# Side-chain substitutions in a minibinder against a Eubacteriales polymerase nucleotidyl transferase domain-containing protein

Target, a polymerase nucleotidyl transferase domain-containing protein from Eubacteriales: MTEKKIREVLDKFAEEAKKIYGTKLESLILYGSCARGDFENDSDIDILILLNVPLESINSERKRILDISDKLDLEYDVVLAPVVQNYELYQKYISVSVFYQNVEREGVKIA

Starting minibinder: SDAELLLEFYENQKQEIKDFVEDYKKSKSEKNRSRFLIQLRIMLKYLSHTARDLIRAIRREARESGEGGENQ

Modelled complex:
Amino acid sequence: MTEKKIREVLDKFAEEAKKIYGTKLESLILYGSCARGDFENDSDIDILILLNVPLESINSERKRILDISDKLDLEYDVVLAPVVQNYELYQKYISVSVFYQNVEREGVKIA
Amino acid sequence: SDAELLLEFYENQKQEIKDFVEDYKKSKSEKNRSRFLIQLRIMLKYLSHTARDLIRAIRREARESGEGGENQ
């Protein structure tokens, strides 16, 4: 897995996410080893997807993006690891979540 | 408190996992199985991270209370 391949996958993923979510999409954030640049060949491509939707809609919105990530995983031979979250919930818990704090510190906004 | 906020977050994440598992049980598509397990692993990983944050917050808050009272 190369930086060029990761870039191509991320560009395609962001394009598809924008199509399905439109104005509901607050941001797409690359995090983890791919954002730090210390990824390995079997590393996940970790993406946080923040949506302006009700919390009760998150499960259905996750299903929509998982169909896209499944296709891209097969096409590029990668493992996309999308995490879909309600933006208000993210803002509420960022002060106490080490995970969300690490995303703020190391994450790369791709959309 | 941080511990109370983290317990609330933990419960929200747990509910998301329950809903995700229930949705999978209603599905009959074989192609969903391996993708379901990958996503479930990710969700369980972050639940365990929140649990760790909660334990740390409880320990820190107990030390701050105990240390504040130790010399009094």
């Amino acid at each position: 897995m190369t930086e060029k391949k990761i870039r191509e996958v991320l560009d395609k993923f962001a394009e598809e996410a924008k199509k399905i979510y439109g104005t509901k999409l607050e941001s797409l954030i690359l995090y983890g080893s791919c954002a730090r640049g210390d990824f390995e060949n079997d590393s996940d491509i970790d993406i946080l997807i923040l949506l302006n939707v009700p919390l009760e809609s998150i499960n259905s919105e996750r299903k929509r993006i998982l169909d896209i990530s499944d296709k891209l995983d097969l096409e590029y031979d990668v493992v996309l690891a999308p995490v879909v979250q309600n933006y208000e919930l993210y803002q509420k818990y960022i002060s106490v979540s080490v995970f969300y704090q690490n995303v703020e510190r190391e994450g790369v906004k791709i959309a | 408190s941080d511990a109370e906020l983290l317990l609330e977050f933990y419960e929200n994440q747990k509910q998301e996992i329950k809903d995700f598992v229930e949705d999978y049980k209603k599905s009959k598509s074989e192609k969903n199985r391996s993708r379901f397990l990958i996503q479930l692993r990710i969700m369980l990983k972050y639940l365990s991270h929140t649990a760790r944050d909660l334990i740390r917050a409880i320990r820190r808050e107990a030390r701050e209370s105990g240390e504040g009272g130790e010399n009094q």

All structures and binding effects described here are computed, not measured.

## Around the target's R62 and D70

The first step, E16->D, shortens a glutamate in binder helix 1 that forms a salt bridge with target R62. Bearing this substitution, the binder is predicted to bind the target more strongly. D16 keeps the salt bridge, so the contacts do not explain the gain, although a shorter side chain may lose less freedom on pairing. This variant becomes the template, the best design so far, on which the next step is made.

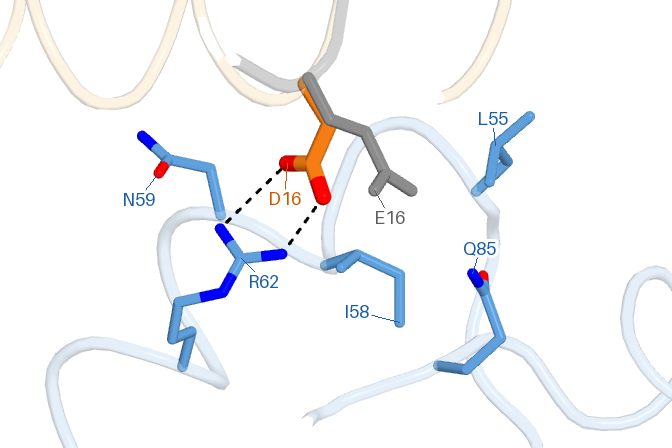
E16->D near target N59 and R62, with the old side chain in gray, the new one in orange and target residues in blue. Only one of the repeated predictions is pictured each time, with dashes for its possible hydrogen bonds; the text follows the consensus of the predictions, so the two can differ.

M43->D replaces a helix 2 methionine that lies against the same target arginine. With it, the association with the target seems to deteriorate in the model. D43 pairs with R62, but the binder's D16 no longer does. The binder appears to give up nonpolar packing merely to trade one salt bridge for another, and M43 stays.

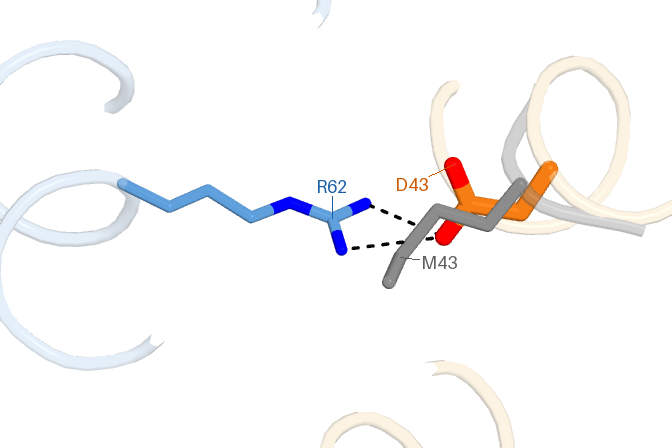
M43->D beside target R62.

F9->H/R35->G alters both helices: F9 rests on target L89, Y93 and Y100, while R35 forms a salt bridge with target D70. Predicted binding is improved. H9 still lies against both tyrosines and adds a hydrogen bond to Y100, whereas G35 scarcely reaches D70. Elsewhere, binder K45 pairs with target D44. A small polar ring may suit the tyrosine hydroxyl, though neither substitution can be credited alone. Both enter the template.

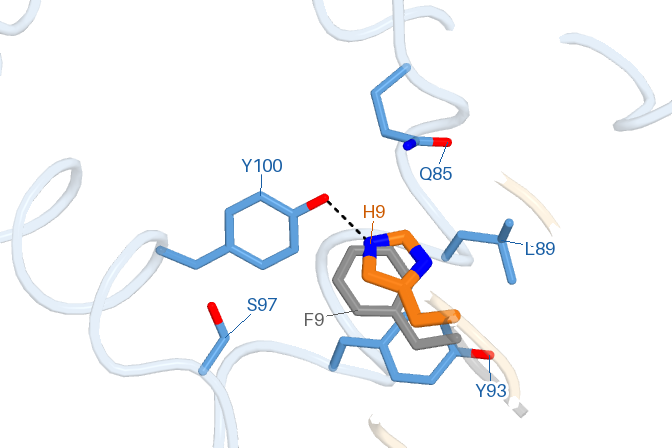
F9->H among target L89, Y93 and Y100.

S34->R lengthens a helix 2 residue that has no lasting contact with the target. The modelled binder holds the target less firmly. R34 forms salt bridges with target D70 and D73, so the contacts offer no clear reason. On an exposed surface, such pairs may not repay the cost of shedding water and ordering a long side chain. The template is unchanged.

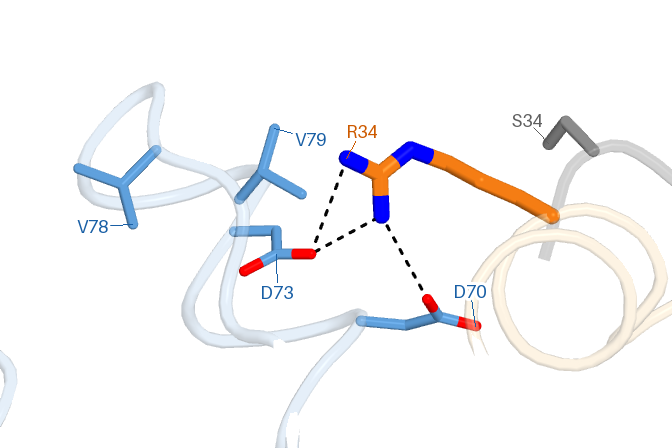
S34->R facing target D70 and D73.

S34->R/H49->Q repeats that substitution and also replaces a histidine lying on target F99. Bearing both, the binder is expected to bind with about unchanged strength. R34 makes the same salt bridges, Q49 only grazes target V98, and binder N12 gains a hydrogen bond to target Y93. H49->Q seems to offset the arginine's cost, for reasons the contacts leave unclear. Neither is retained.

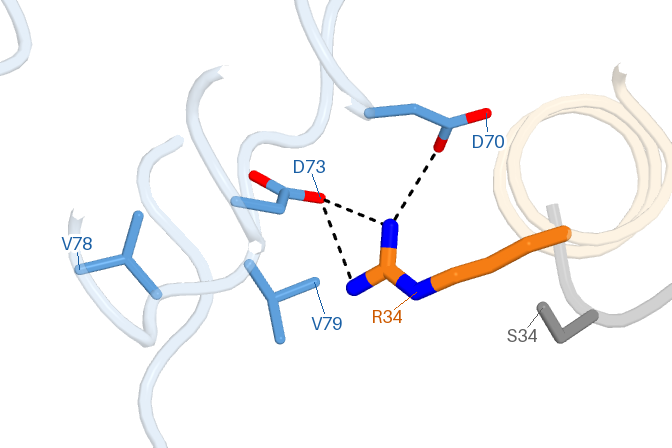
S34->R, in the variant also carrying H49->Q, facing target D70 and D73.

## The target's V96 to Y100 segment and the L66 surface

L6->A/D53->M/R56->F changes three residues around one target segment. L6 sits on V96 and S97, R56 lies against V98, and D53 hydrogen-bonds to S97 and the backbone of V98 and F99. The predicted association deteriorates sharply, and the binder can no longer be placed with confidence. Methionine cannot replace a carboxylate's bonds to the backbone, and alanine covers less than leucine, so either may contribute. The variant is discarded.

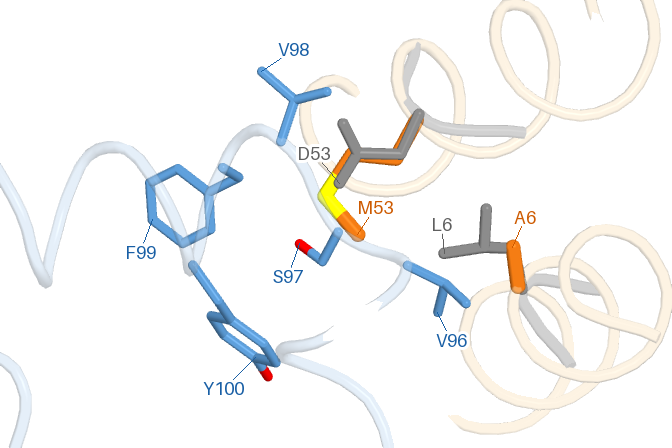
D53->M and L6->A beside target V96 to Y100, with the variant laid onto the template's pose.

Q39->F/Y46->H acts on helix 2, where Q39 touches target L66, and Y46 rests on target V83, F99 and Y100 while hydrogen-bonding to Q85 and Y100. Computed binding is improved. F39 spreads across target R62, I65, L66, S69 and P82, and H46 keeps the tyrosine's packing and its bond to Y100. Burial of the phenyl ring on a largely nonpolar surface is a plausible cause, though it is not tested alone. Both are carried forward, despite the loss of binder D16's salt bridge.

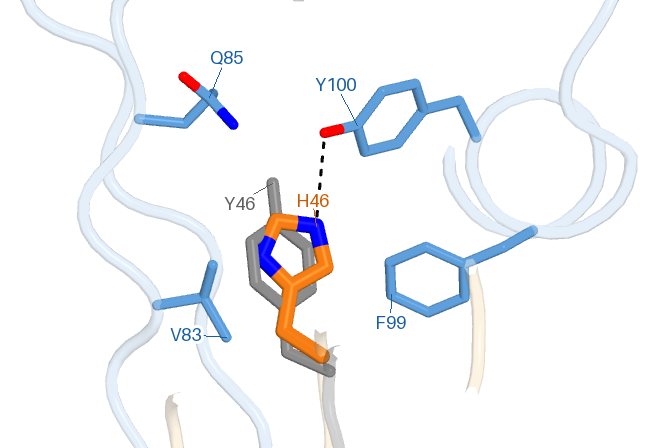
Y46->H among target V83, Q85, F99 and Y100.

In L5->F/E8->D/S34->L, the outgoing L5 lies on target Y93 and V96, E8 binds target K92 and Y93, and S34 now hydrogen-bonds to target D70. The binder is predicted to hold the target much less firmly. F5 keeps the packing and extends to K92, but D8 loses the K92 salt bridge and L34 finds no lasting partner. Lost polar contacts, an ill-fitting ring or both may be responsible. The template stands.

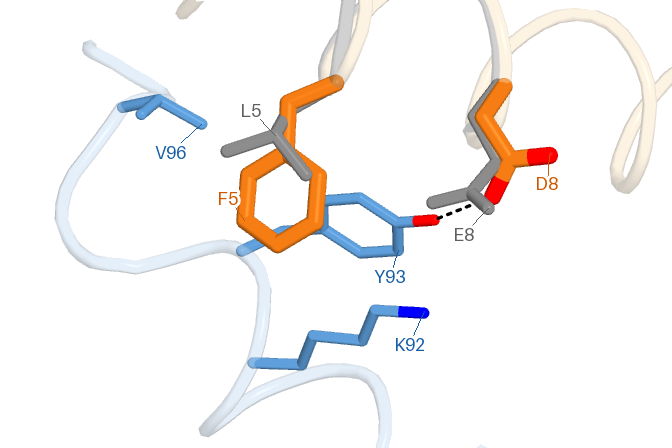
L5->F and E8->D beside target K92, Y93 and V96.

G35->K/H46->M/H49->Q replaces a glycine that skims target L66 and D70, along with the two histidines on target F99. Bearing these substitutions, the modelled binder binds less strongly. K35 gains a salt bridge to target D73 and hydrogen bonds to S69 and the L80 backbone. However, M46 and binder H9 both lose their bonds to target Y100, and Q49 hardly meets F99. The losses at this aromatic patch may outweigh the lysine's gains, and the set is dropped.

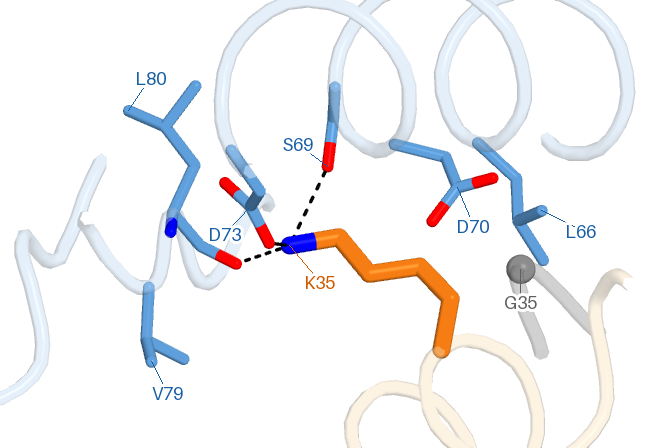
G35->K near target L66, S69, D70, D73 and L80.

K28->E/S34->R/I42->A involves a loop lysine with no stable target contact, the serine bonded to target D70, and an isoleucine on target A81, P82 and V83. The association seems to improve in the prediction. E28 remains free, R34 pairs with D70 and lies against target L74, and A42 touches only A81. Binder D16 and N12 regain their bonds to target R62 and Y93. Since S34->R alone was unfavorable on an earlier template, its value may depend on its surroundings, perhaps on closer seating of the helix with a smaller residue at 42. All three join the template.

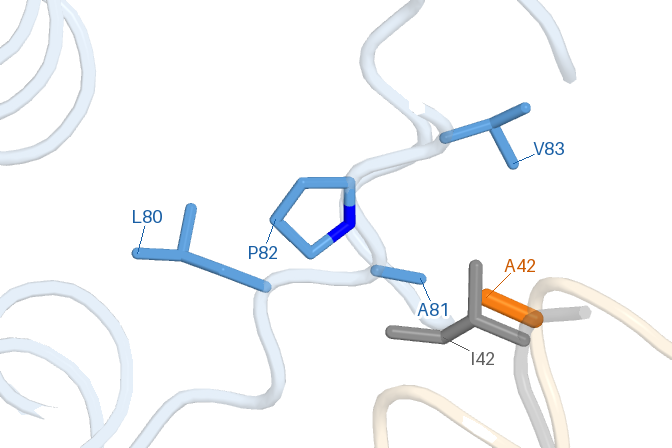
I42->A opposite target L80 to V83.

G35->H/H46->G removes the ring that rests on target V83, F99 and Y100 and adds one where glycine skirts target L66 and D70. Predicted binding is greatly impaired. H35 hydrogen-bonds to target D70 and D73, but G46 makes no lasting contact, and binder H9 loses its bond to Y100. Emptying the aromatic patch is a likely cause, and glycine may also loosen the helix. Neither is kept.

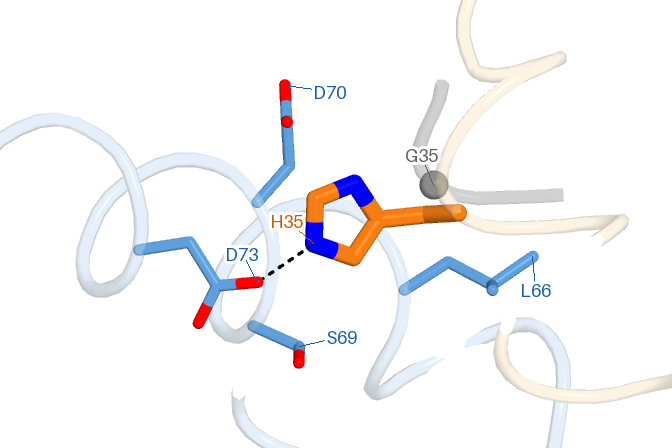
G35->H near target L66, S69, D70 and D73.

N12->S/F39->L/D53->P replaces the asparagine bonded to target Y93, the ring on the target's L66 surface and the aspartate gripping target S97 to F99. The binder is computed to hold the target far less firmly. S12 loses the Y93 bond, L39 no longer reaches I65 or S69, and P53 touches V98 without any hydrogen bond. Proline may also distort helix 2. Any of these could account for the decline, and the template remains.

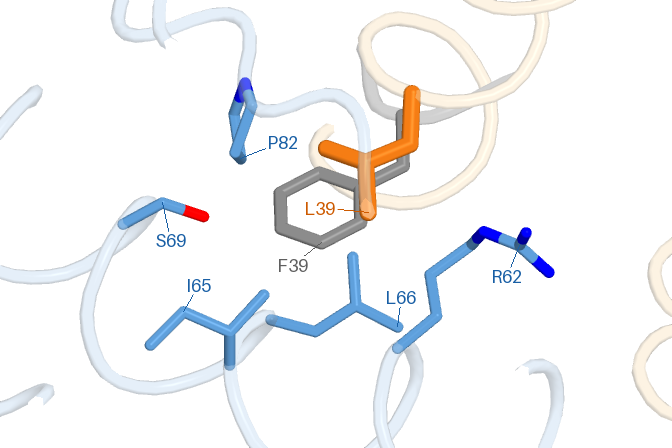
F39->L against target R62, I65, L66, S69 and P82.

## The contacts of binder helix 1

L6->Y/D23->L changes the leucine on target V96 and S97 and an aspartate that hydrogen-bonds to target N59 and pairs with K63. Bearing these, the binder is expected to bind much less strongly. Y6 bonds to the backbone of V96 and S97, while L23 merely rests on N59. Binder L5, H9 and N12 all lose contacts, suggesting that the larger ring displaces helix 1, although the lost salt bridge could matter as well. The pair is set aside.

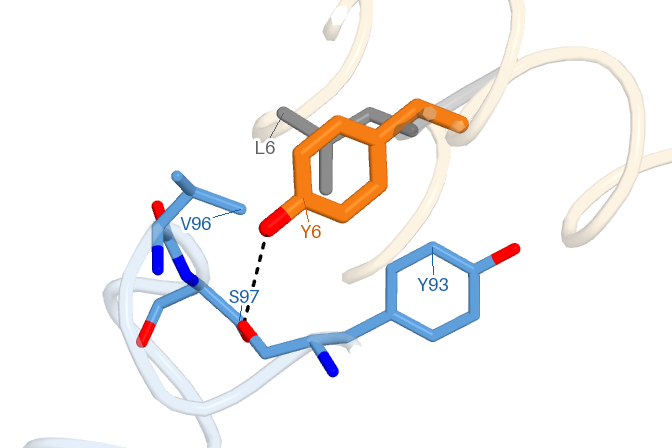
L6->Y beside target Y93, V96 and S97.

H9->L/I38->G replaces the histidine on target Y93 and Y100 and a helix 2 isoleucine that only brushes target D73, V79 and L80. The modelled association deteriorates markedly. L9 still touches both tyrosines but cannot hydrogen-bond, and the binder's H46 and N12 lose their bonds to Y100 and Y93 too. This polar network may be important, or G38 may weaken helix 2. The template is retained.

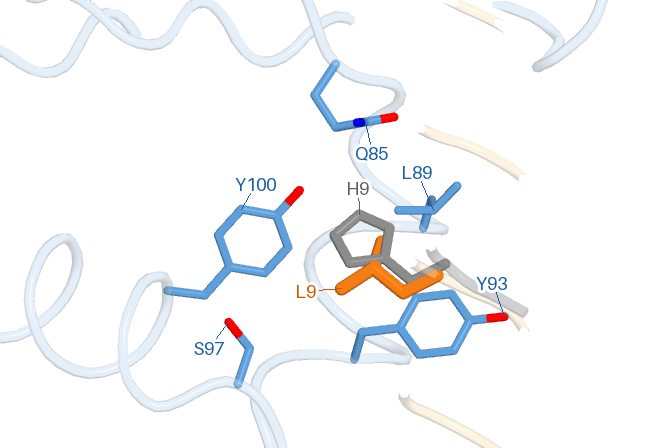
H9->L among target L89, Y93 and Y100.

L6->E/D19->I again alters the leucine on target V96 and S97, together with an aspartate at the edge of target N59. Computed binding is severely impaired. E6 touches V96 and bonds to the S97 backbone, while I19 settles against N59. A charge beside a valine is probably costly to bury, and a new hydrogen bond may not compensate, though I19 could share responsibility. Neither is adopted.

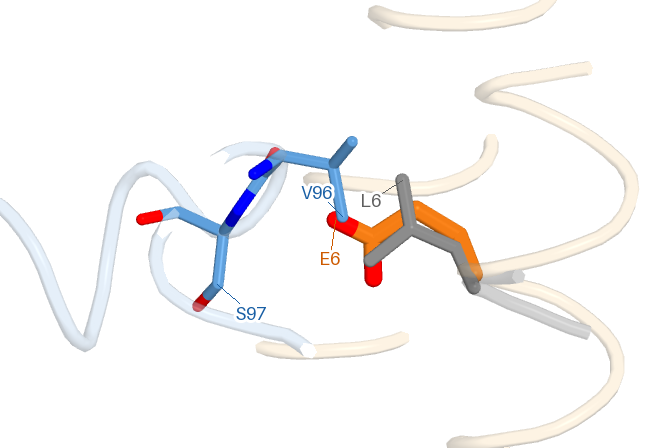
L6->E beside target V96 and S97.

L5->I/L6->K/E8->L replaces both leucines around target V96 and the glutamate bound to target K92 and Y93. The binder is predicted to hold the target far less firmly, and no reliable bound arrangement emerges. Plausibly the chemistry is inverted, with a charge facing valine and a hydrocarbon facing lysine, but the individual effects cannot be separated. The template is unchanged.

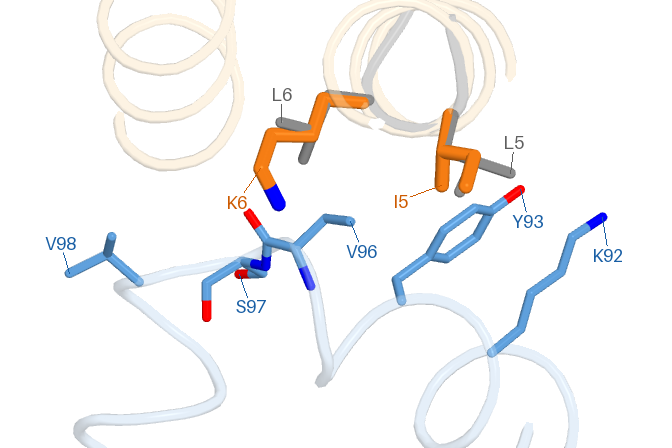
L5->I and L6->K near target K92, Y93, V96 and S97, with the variant laid onto the template's pose.

D19->Q changes only the aspartate that skims target N59. Bearing it, the modelled binder binds with essentially unchanged strength. Q19 and binder F20 now lie against N59, but this peripheral contact seems to add little. D19 stays.

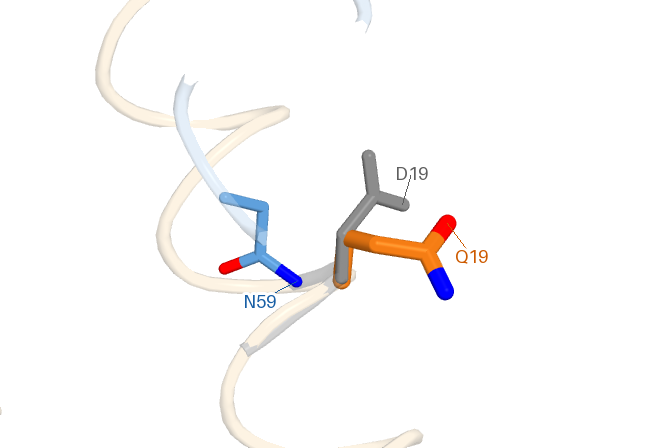
D19->Q beside target N59.

E8->I/F20->M/H49->L replaces the partner of target K92 and Y93, a ring spanning target R62, K63 and L66, and the histidine on target F99. The predicted association deteriorates. I8 only grazes Y93, M20 keeps R62 alone, and L49 still lies on F99. The missing salt bridge and reduced coverage are both plausible causes, and the variant is not kept.

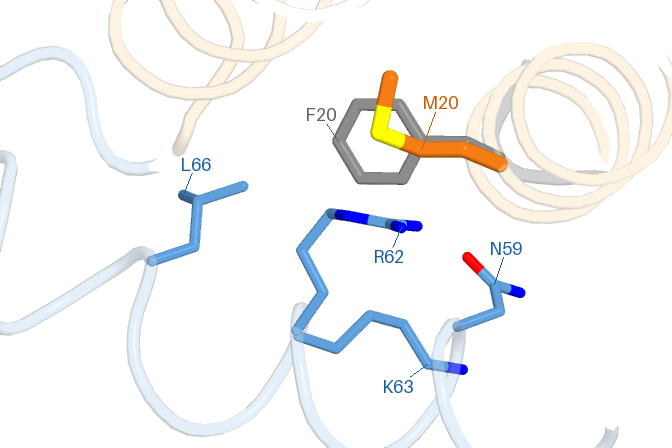
F20->M near target R62, K63 and L66.

## The target's D44

R41->D reverses the charge of a helix 2 residue that forms a salt bridge with target D44. Predicted binding is impaired. D41 places a carboxylate close to that of D44, and binder N12 also loses its bond to target Y93. Repulsion in place of attraction is the likely reason, and R41 is retained.

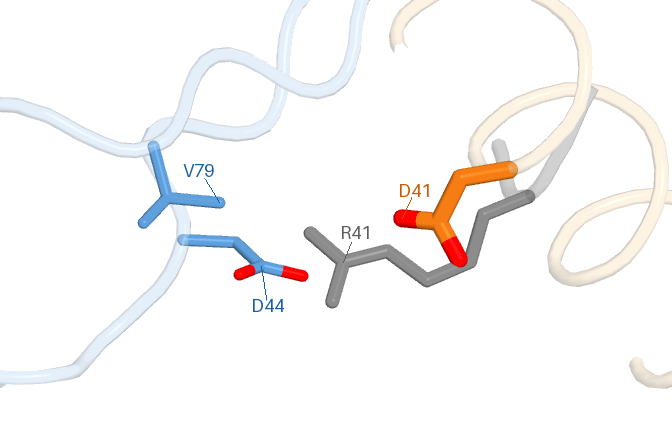
R41->D near target D44 and V79.

## The interface as a whole

The best design carries F9->H/E16->D/K28->E/S34->R/R35->G/Q39->F/I42->A/Y46->H. It is predicted to bind far better than the starting design, with a confidently modelled interface.

Final minibinder: SDAELLLEHYENQKQDIKDFVEDYKKSESEKNRRGFLIFLRAMLKHLSHTARDLIRAIRREARESGEGGENQ

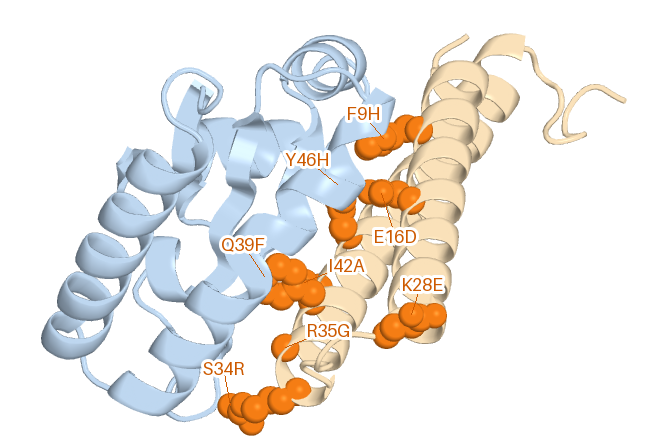
The final complex, with the target in pale blue, the binder in pale orange and side chains that differ from the start as orange spheres.

The predictions favor a binder that covers the target's nonpolar patches and pairs with the polar groups around them. The best design places leucines at 5 and 6 around target V96, phenylalanines at 20 and 39 on the L66 surface, and histidines at 9 and 46 that both pack against and hydrogen-bond to target Y100. D53 grips the target's S97 to F99 segment, and E8 and N12 engage its K92 and Y93. Most of these preferences are inferred from combined substitutions, so their separate weights are uncertain.

Among the charged contacts, the predictions favor aspartate over glutamate at 16 and methionine over aspartate at 43, both facing target R62, and a positive side chain at 41 facing target D44. The best design also has an acid at 23 opposite target K63 and small residues at 35 and 42. Arginine at 34 appears useful only in some settings, while position 19 tolerates glutamine.

They disfavor an acid opposite target D44, and variants that replace L6 or D53, strip the rings from 9, 20, 39 or 46, or put glycine at 38 or 46. Extra salt bridges to target D70 and D73 do not by themselves promise stronger predicted binding.